Fitting a helical minibinder to the flagellar chaperone FliS

A largely helical protein surface poses a problem of fit. Its backbone hydrogen bonds are mostly satisfied already, so a partner must recognize it through side chains, covering nonpolar groups without stranding polar ones away from water. The target here is the flagellar export chaperone FliS from Micrococcales, and the binder is a helical miniprotein of 69 residues. Every structure and outcome described is computed, and none comes from a binding measurement.

Target sequence: MSASPARLLVMLYDRLLLDLARAQTAQQSESWEVARENLLHAQDIIGELAGSLNVDAWDGAQNLLGIYNYTGTALMNANIYRNVELTRECITILEPLRQSWHDAAAQPLASAPIGHLGTLA

Starting binder sequence: ESLIEEFMRLFASLLEAIVKYIEIRREEEEDMSDEEKKERLKKLKEIIKAWIQVFKNIFKKLAEKEKEQ

Predicted starting complex, target first:
């Protein structure tokens, strides 16, 4: 693996939000098998993010873990009950996080904010 | 250095705002009226959007300072 921990985090968030957008579109067109595949993959990514999070590393880490736990459960329920509103809610919650990581990673000096946040462990 | 610490404080504040949003969504199953829940959720969504704009402005300022060295 040649990607830095900070770039891996951004890549995981990018794929997570792509999975959710695809799942939402699939749910809206009643393509339930496609929706399930994308929701399960998104849940896997959330699990990796939660499992890699160092909850003692900084003041926001506990809240971030709570967000991962909530959205993971919400996506499971979105899949089981075919509920696009839960998928849409997770997009609303997670997109600001993705944008924040992208903005931090775009700074030439900025590997420090991502490398020091503990979410990469 | 102080800008990195400011980012971390602001990111932690964004996370707190999102947790409050989540708490209201979970309370949809409680005795709060649908109109009260919708109004509180709308206000929290606006707060979250404002935090995102603040983050973007901070990173824009960081990029400008590097060009000035």
């Amino acid at each position: 693996m040649s990607a830095s921990p900070a770039r891996l985090l951004v890549m995981l968030y990018d794929r997570l939000l792509l999975d959710l957008a695809r799942a939402q579109t699939a749910q809206q067109s009643e393509s339930w098998e496609v929706a399930r595949e994308n929701l399960l993959h998104a849940q896997d990514i959330i699990g990796e993010l939660a499992g890699s999070l160092n909850v003692d590393a900084w003041d926001g880490a506990q809240n971030l873990l709570g967000i991962y736990n909530y959205t993971g459960t919400a996506l499971m329920n979105a899949n089981i009950y075919r509920n696009v509103e839960l998928t849409r809610e997770c997009i609303t919650i997670l997109e600001p996080l993705r944008q924040s990581w992208h903005d931090a990673a775009a700074q030439p000096l900025a590997s420090a904010p991502i490398g020091h946040l503990g979410t990469l462990a | 250095e102080s800008l990195i610490e400011e980012f971390m404080r602001l990111f932690a504040s964004l996370l707190e705002a999102i947790v409050k949003y989540i708490e209201i969504r979970r309370e949809e199953e409680e005795d709060m009226s649908d109109e009260e829940k919708k109004e509180r959720l709308k206000k929290l969504k606006e707060i979250i959007k404002a935090w995102i704009q603040v983050f973007k402005n901070i990173f824009k300022k960081l990029a400008e300072k590097e060009k000035e060295q």

At the start, the binder's first helix runs from the target's Trp58 past Ile67 and Ile93 to Tyr70 and Glu89. Its second helix follows the target from Pro96 to Pro108. Each design below makes two mutations in the binder and is compared with the parent, meaning the best design up to that point.

The first design puts isoleucine in place of Val19 and tyrosine in place of Ile22, both on the first helix. The predicted direction of binding is downward. In the parent, Val19 meets the target's Asn63 and Ile67, while Ile22 sits among its Ile67, Tyr70 and Ile93. A phenol ring may be too bulky for that niche, but the variant has no reliable pose in which to check. The parent stays.

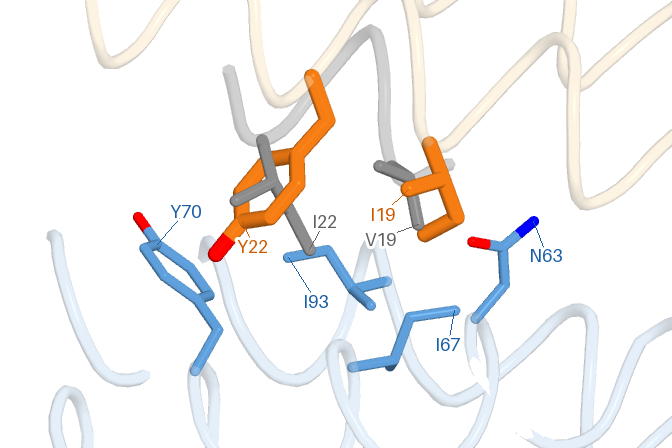
Tyr22 and Ile19, laid onto the parent's pose near the target's Asn63, Ile67, Tyr70 and Ile93, with old side chains gray, new ones orange and target residues blue. In every panel, a dashed line is a polar contact in that particular model; some don't hold up in repeat predictions, and the text doesn't count them.

Tyrosine in place of Glu16, with isoleucine in place of Tyr21, is flagged for a possible loss of predicted affinity. Glu16 only grazes the target's Asn63, whereas Tyr21 lies against its Glu89 and Ile93. Isoleucine lacks the reach and polar tip that may suit this mixed patch, though the new contacts cannot be modelled with confidence. Neither mutation is kept.

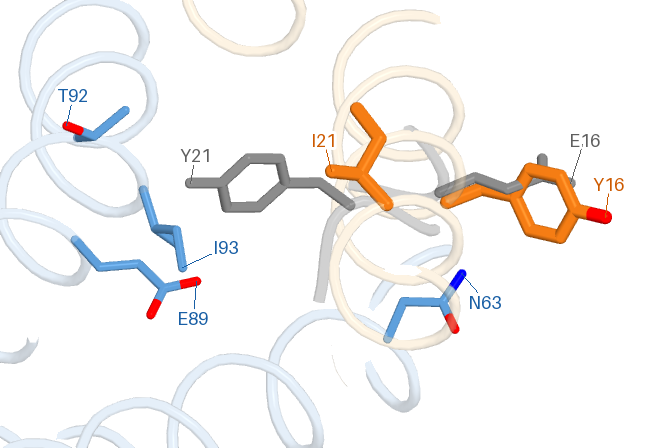
Ile21 and Tyr16 with the target's Asn63, Glu89, Thr92 and Ile93.

With methionine in place of Leu14 and phenylalanine in place of Glu66, computed binding deteriorates relative to the parent. Leu14 rests on the target's Pro96, and Glu66, near the end of the second helix, on its Pro108. Both replacements could in principle cover a proline ring, and with no trustworthy pose the loss goes unexplained. The parent stands.

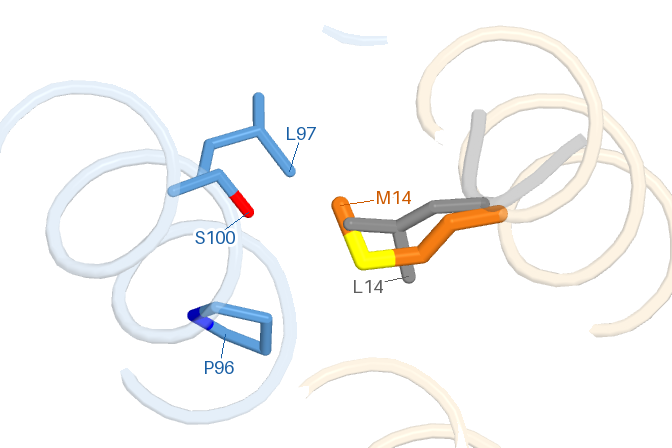
Methionine in place of Leu14, with the target's Pro96, Leu97 and Ser100.

When phenylalanine is introduced in place of Met8 and proline in place of Leu15, predicted affinity falls. Met8 touches the target's Trp58, and Leu15 nestles among its Trp58, Gly60, Leu64 and Ile67. The variant cannot be placed reliably. Proline is the likelier cause, since it shortens a central side chain and removes a backbone hydrogen bond in mid-helix. The pair is dropped.

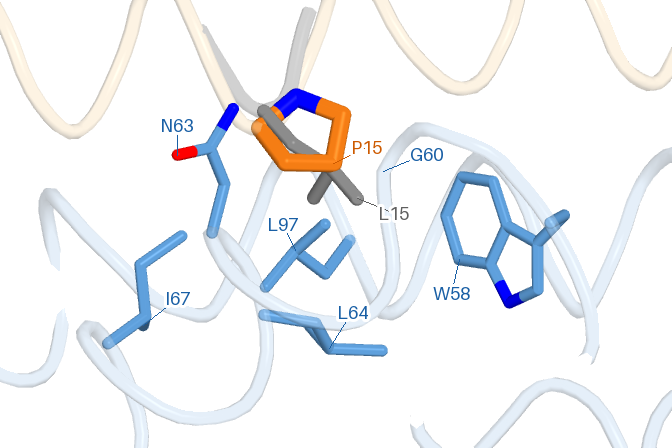
Proline in place of Leu15, with the target's Trp58, Gly60, Asn63, Leu64, Ile67 and Leu97.

The next design has isoleucine in place of Val19 and isoleucine in place of Phe55. Its modelled affinity is much higher than the parent's. Ile19 keeps the target's Asn63 and Ile67 as neighbors and offers them one more carbon. On the second helix, Ile55 merely brushes the target's Ser100, which the phenyl ring covered. The binder's Lys56 gains a salt bridge to the target's Asp103, while its Ile18 loses the target's Leu97. Removing the ring may let the second helix settle better, but the credit cannot be divided. This design becomes the parent, and its success with Ile19 points to Tyr22 as the trouble in the first design.

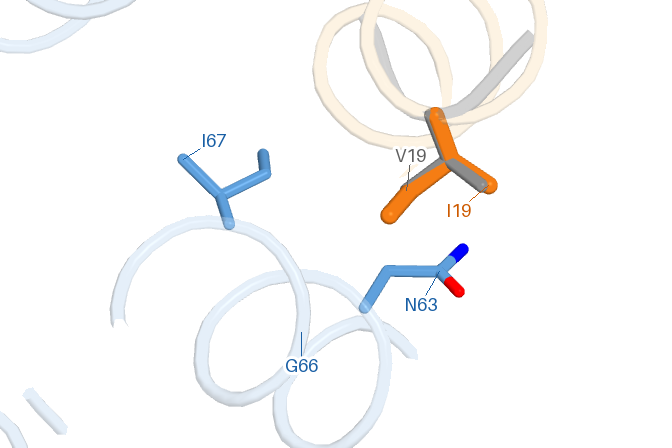
Isoleucine in place of Val19, with the target's Asn63, Gly66 and Ile67.

Judged against this new parent, a design with phenylalanine in place of Met8 and valine in place of Ile52 is predicted to hold the target far more firmly. Phe8 meets the same nonpolar target residues as the methionine does in the parent: Trp58, Leu117 and Leu120. Val52, although smaller, keeps the target's Pro96 and adds its Gln99. The binder's Ile18 regains the target's Leu97, and Ile55 closes onto Ser100, which suggests a snugger seating of both helices. Either mutation could be responsible, and both are carried forward.

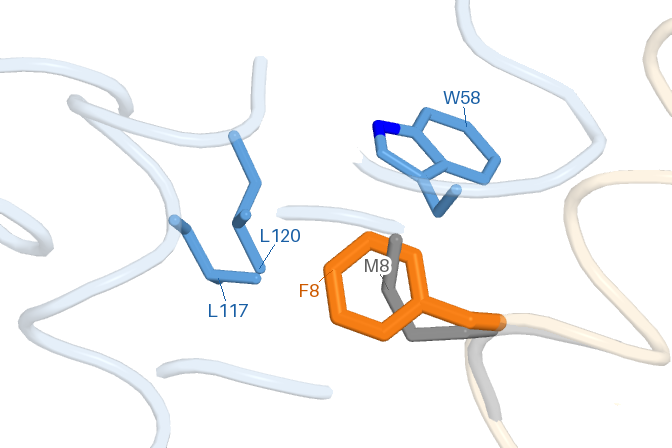
Phenylalanine in place of Met8, with the target's Trp58, Leu117 and Leu120.

For valine in place of Leu3 and arginine in place of Ile19, the computed trend in binding is downward. Position 3 has no lasting target contact in either form. Arg19 retains the target's Asn63 and Ile67 and also reaches Gly66, donating a hydrogen bond to its backbone. That bond may not repay the cost of ordering a long, charged chain beside a nonpolar residue. The parent is retained.

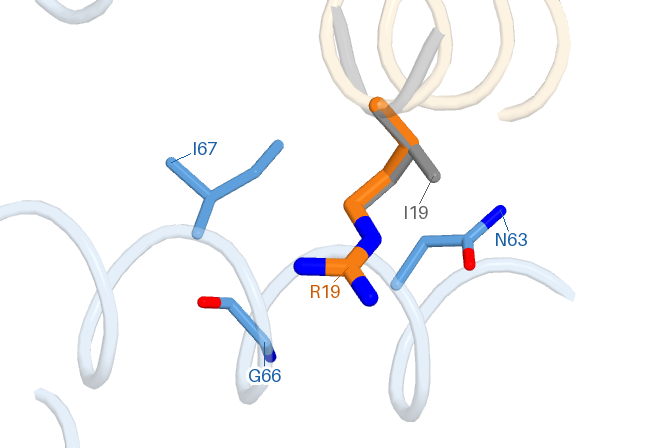
Arginine in place of Ile19, with the target's Asn63, Gly66 and Ile67.

Arginine in place of Ile4 and threonine in place of Ile55 raise the prospect of a large loss in predicted affinity. In the parent, Ile4 leans on the target's Pro113 and Ile55 on its Ser100. The variant yields no dependable pose. Each mutation makes a hydrocarbon contact more polar, a plausible cost at either site, and neither is adopted.

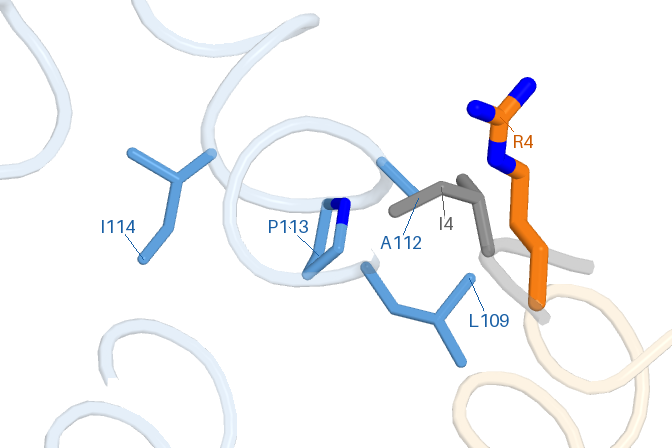
Arginine in place of Ile4, with the target's Leu109, Ala112, Pro113 and Ile114.

With lysine in place of Leu3 and glutamate in place of Tyr21, modelled binding deteriorates sharply. Leu3 makes no steady contact with the target, so suspicion falls on position 21. Glutamate there would remove the ring from the target's Ile93 and bring a negative charge near its Glu89, although the pose is too uncertain to confirm this. The parent is unchanged.

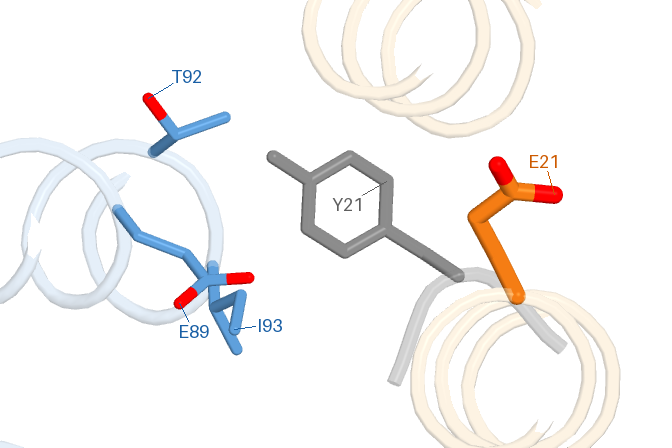
Glutamate in place of Tyr21, with the target's Glu89, Thr92 and Ile93.

Once valine is introduced in place of Ile4 and histidine in place of Phe11, predicted affinity falls steeply. Val4 meets the target's His116 instead of Pro113. Phe11 fills a pocket formed by the target's Trp58, Leu97, Ser100 and Trp101. His11 keeps both tryptophans and hydrogen bonds to Ser100, but gives up Leu97. Neighboring contacts shift too, with the binder's Phe8 leaving the target's Leu117 and its Leu14 leaving Pro96. A polar ring seems a poor substitute in so oily a pocket, even with a hydrogen bond, and the design is set aside.

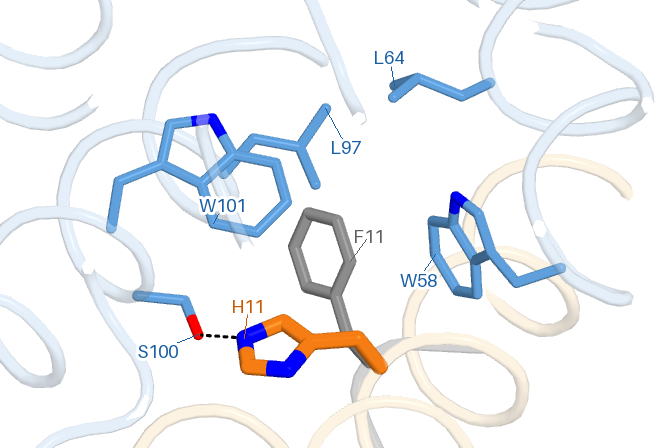
Histidine in place of Phe11, with the target's Trp58, Leu64, Leu97, Ser100 and Trp101.

A design with methionine in place of Leu14 and threonine in place of Ile55 appears to have much lower computed affinity than the parent. Met14 extends from the target's Pro96 to Leu97, while the binder's Ile18 loses both Leu97 and Ile93. Thr55 leaves the target's Ser100 and only skims Asp103. The longer methionine may displace its neighbor, and threonine may be too small and polar. Each has now appeared in two losing designs, never alone, and neither is kept.

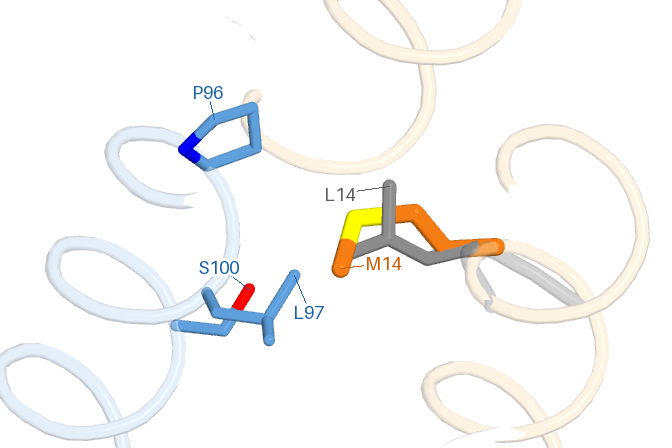
Methionine in place of Leu14, with the target's Pro96, Leu97 and Ser100.

Compared with the parent, a design with methionine in place of Phe8 and histidine in place of Ala12 has a predicted hold that is neither firmer nor looser. Met8 keeps the target's Trp58 and Leu120 but not Leu117. Ala12 hardly reaches the target's Trp58 and Gly60, whereas His12 lies against both and against Asp59. A gain at one position may offset a loss at the other, or both may matter little. The parent remains.

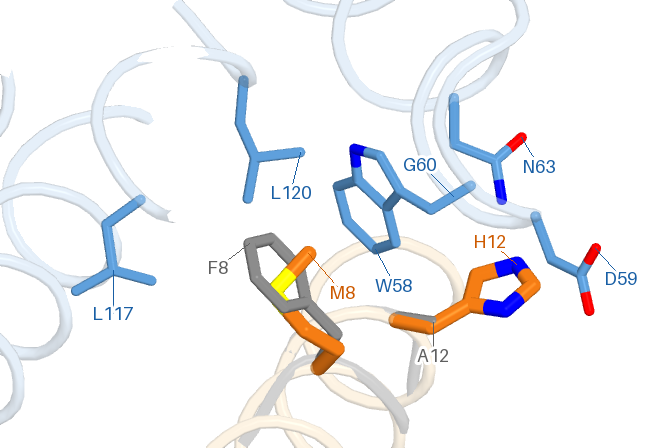
Met8 and His12 with the target's Trp58, Asp59, Gly60, Asn63, Leu117 and Leu120.

Tyrosine in place of Phe11 and proline in place of Arg25 send predicted binding steeply downward. No credible pose emerges, but both mutations have evident liabilities. Tyrosine brings a hydroxyl into the pocket between the target's tryptophans. Proline removes the salt bridge from Arg25 to the target's Glu89 and probably distorts the first helix. Both are discarded.

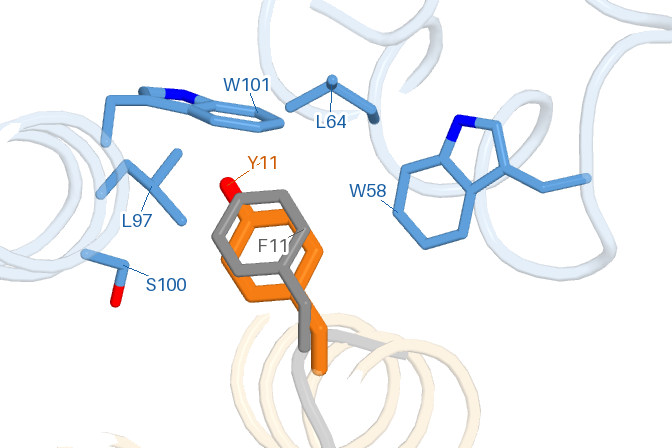
Tyrosine in place of Phe11, with the target's Trp58, Leu64, Leu97, Ser100 and Trp101.

Histidine in place of Tyr21, with asparagine in place of Val52, signals a possible large loss of modelled affinity. Histidine offers the target's Ile93 a smaller, more polar ring, and asparagine sets an amide where valine covers the target's Pro96. Lost nonpolar contact is a reasonable inference, though the variant's placement is unreliable. The parent is kept.

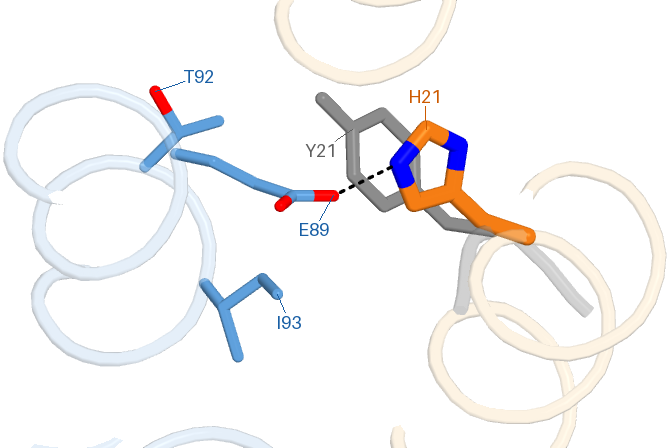
Histidine in place of Tyr21, with the target's Glu89, Thr92 and Ile93.

With leucine in place of Phe8 and alanine in place of Leu62, predicted binding improves over the parent. Leu8 holds the target's Trp58 and Leu120 and lets go of Leu117. On the second helix, Leu62 has no steady target contact, and Ala62 just grazes the target's Gln107. These contacts do not explain the gain, although they suggest that position 8 needs no aromatic ring. This design becomes the parent.

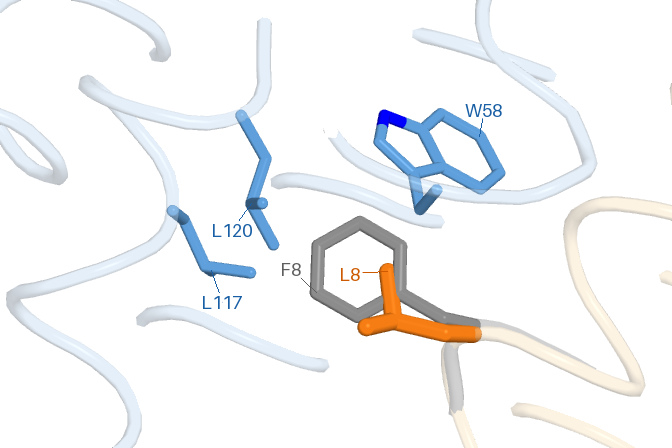
Leucine in place of Phe8, with the target's Trp58, Leu117 and Leu120.

When leucine is introduced in place of Ile22 and alanine in place of Phe59, computed affinity drops a long way. Leu22 keeps the target's Tyr70 and Ile93 but misses Ile67, and the binder's Tyr21 slips off Ile93. Ala59 still meets the target's Asp103 and Gln107 but cannot reach Ala104. Altered branching on one helix and a missing ring on the other could each loosen the fit. Neither is carried forward.

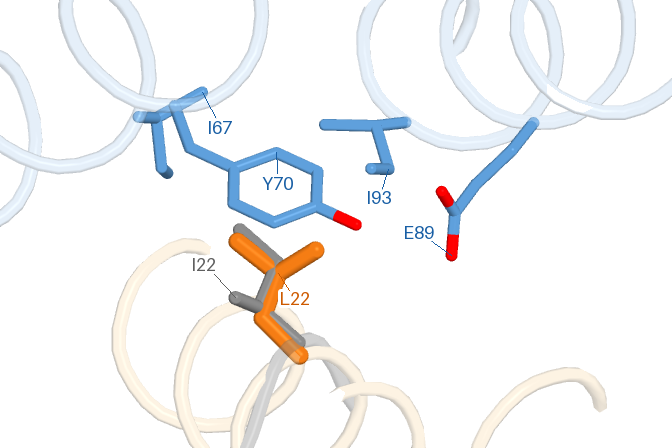
Leucine in place of Ile22, with the target's Ile67, Tyr70, Glu89 and Ile93.

A design with phenylalanine in place of Leu8 and isoleucine in place of Leu15 seems to have about the same predicted affinity as the parent. Phe8 adds the target's Trp101 and Leu117 to Trp58 and Leu120. Ile15 keeps the target's Trp58, Leu64 and Ile67, but trades Gly60 and Leu97 for Asn63. The region appears to accept some reshuffling of hydrocarbon, and the parent stays.

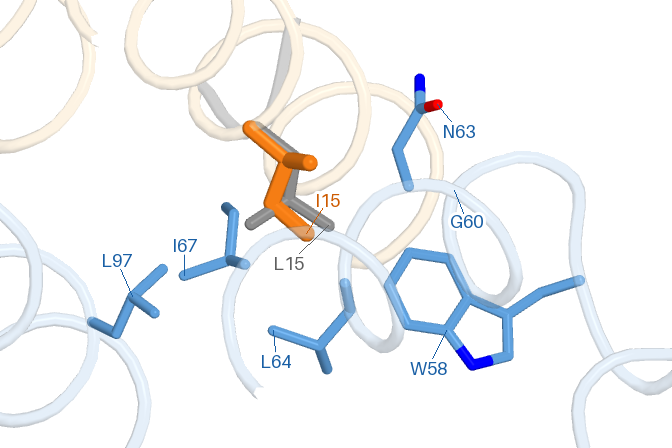
Isoleucine in place of Leu15, with the target's Trp58, Gly60, Asn63, Leu64, Ile67 and Leu97.

Judged against the parent, alanine in place of Leu41 and valine in place of Lys45 leave the modelled hold on the target much as it was. Both lie early in the second helix. Position 41 makes no steady target contact, and position 45 only brushes the target's Thr92 with either side chain. Such peripheral positions probably contribute little, and the mutations are not retained.

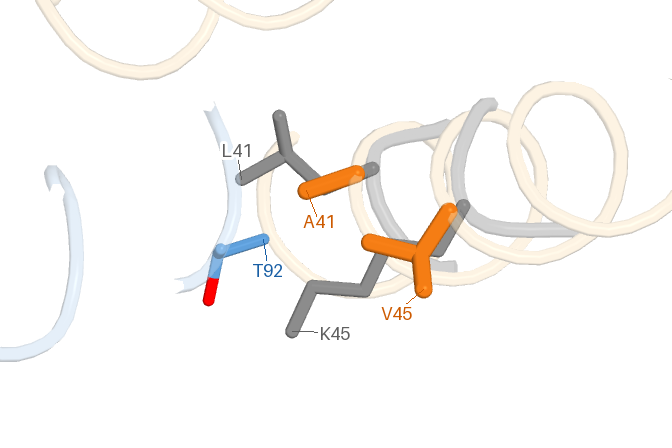
Val45 and Ala41 with the target's Thr92.

The best design overall is thus the one that introduces Leu8 and Ala62, while inheriting Ile19, Val52 and Ile55. It is predicted to bind far better than the starting design, and its interface is modelled with confidence.

Final binder sequence: ESLIEEFLRLFASLLEAIIKYIEIRREEEEDMSDEEKKERLKKLKEIIKAWVQVIKNIFKKAAEKEKEQ

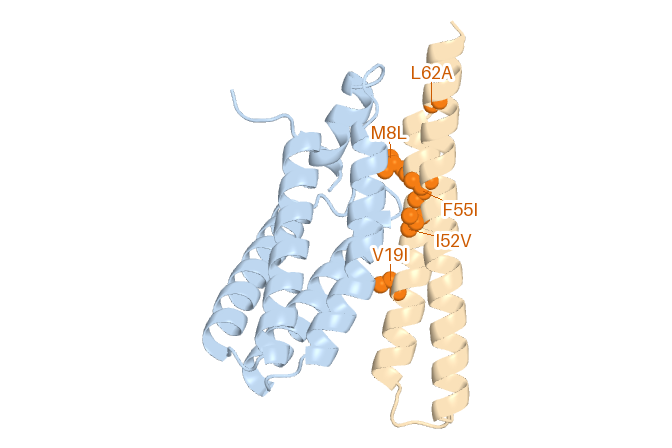
The whole final complex, with the target pale blue, the binder pale orange and the side chains that differ from the start as orange spheres.

The predictions favor a continuous nonpolar face on the binder's first helix. Phe11 occupies the pocket by the target's Trp58 and Trp101, flanked by binder residues Phe7 and Leu14, and leucine or isoleucine serves at position 15. Isoleucines at 18, 19 and 22 gather around the target's Ile67, while position 8 accepts leucine, phenylalanine or methionine against its Trp58. At the far end, the favored designs keep Tyr21 on the target's Ile93 and Arg25 paired with its Glu89.

On the second helix, they favor compact, branched hydrocarbons, with Val52 over the target's Pro96 and Ile55 over its Ser100. Lys56 pairs with the target's Asp103, and Phe59 covers its Ala104. Because the mutations come in pairs, each preference is an inference. Even so, the predictions argue against proline in the first helix, against reshaping positions 14, 21 and 22, and against polar or charged side chains at 11, 19, 52 and 55, even where these offer a new hydrogen bond.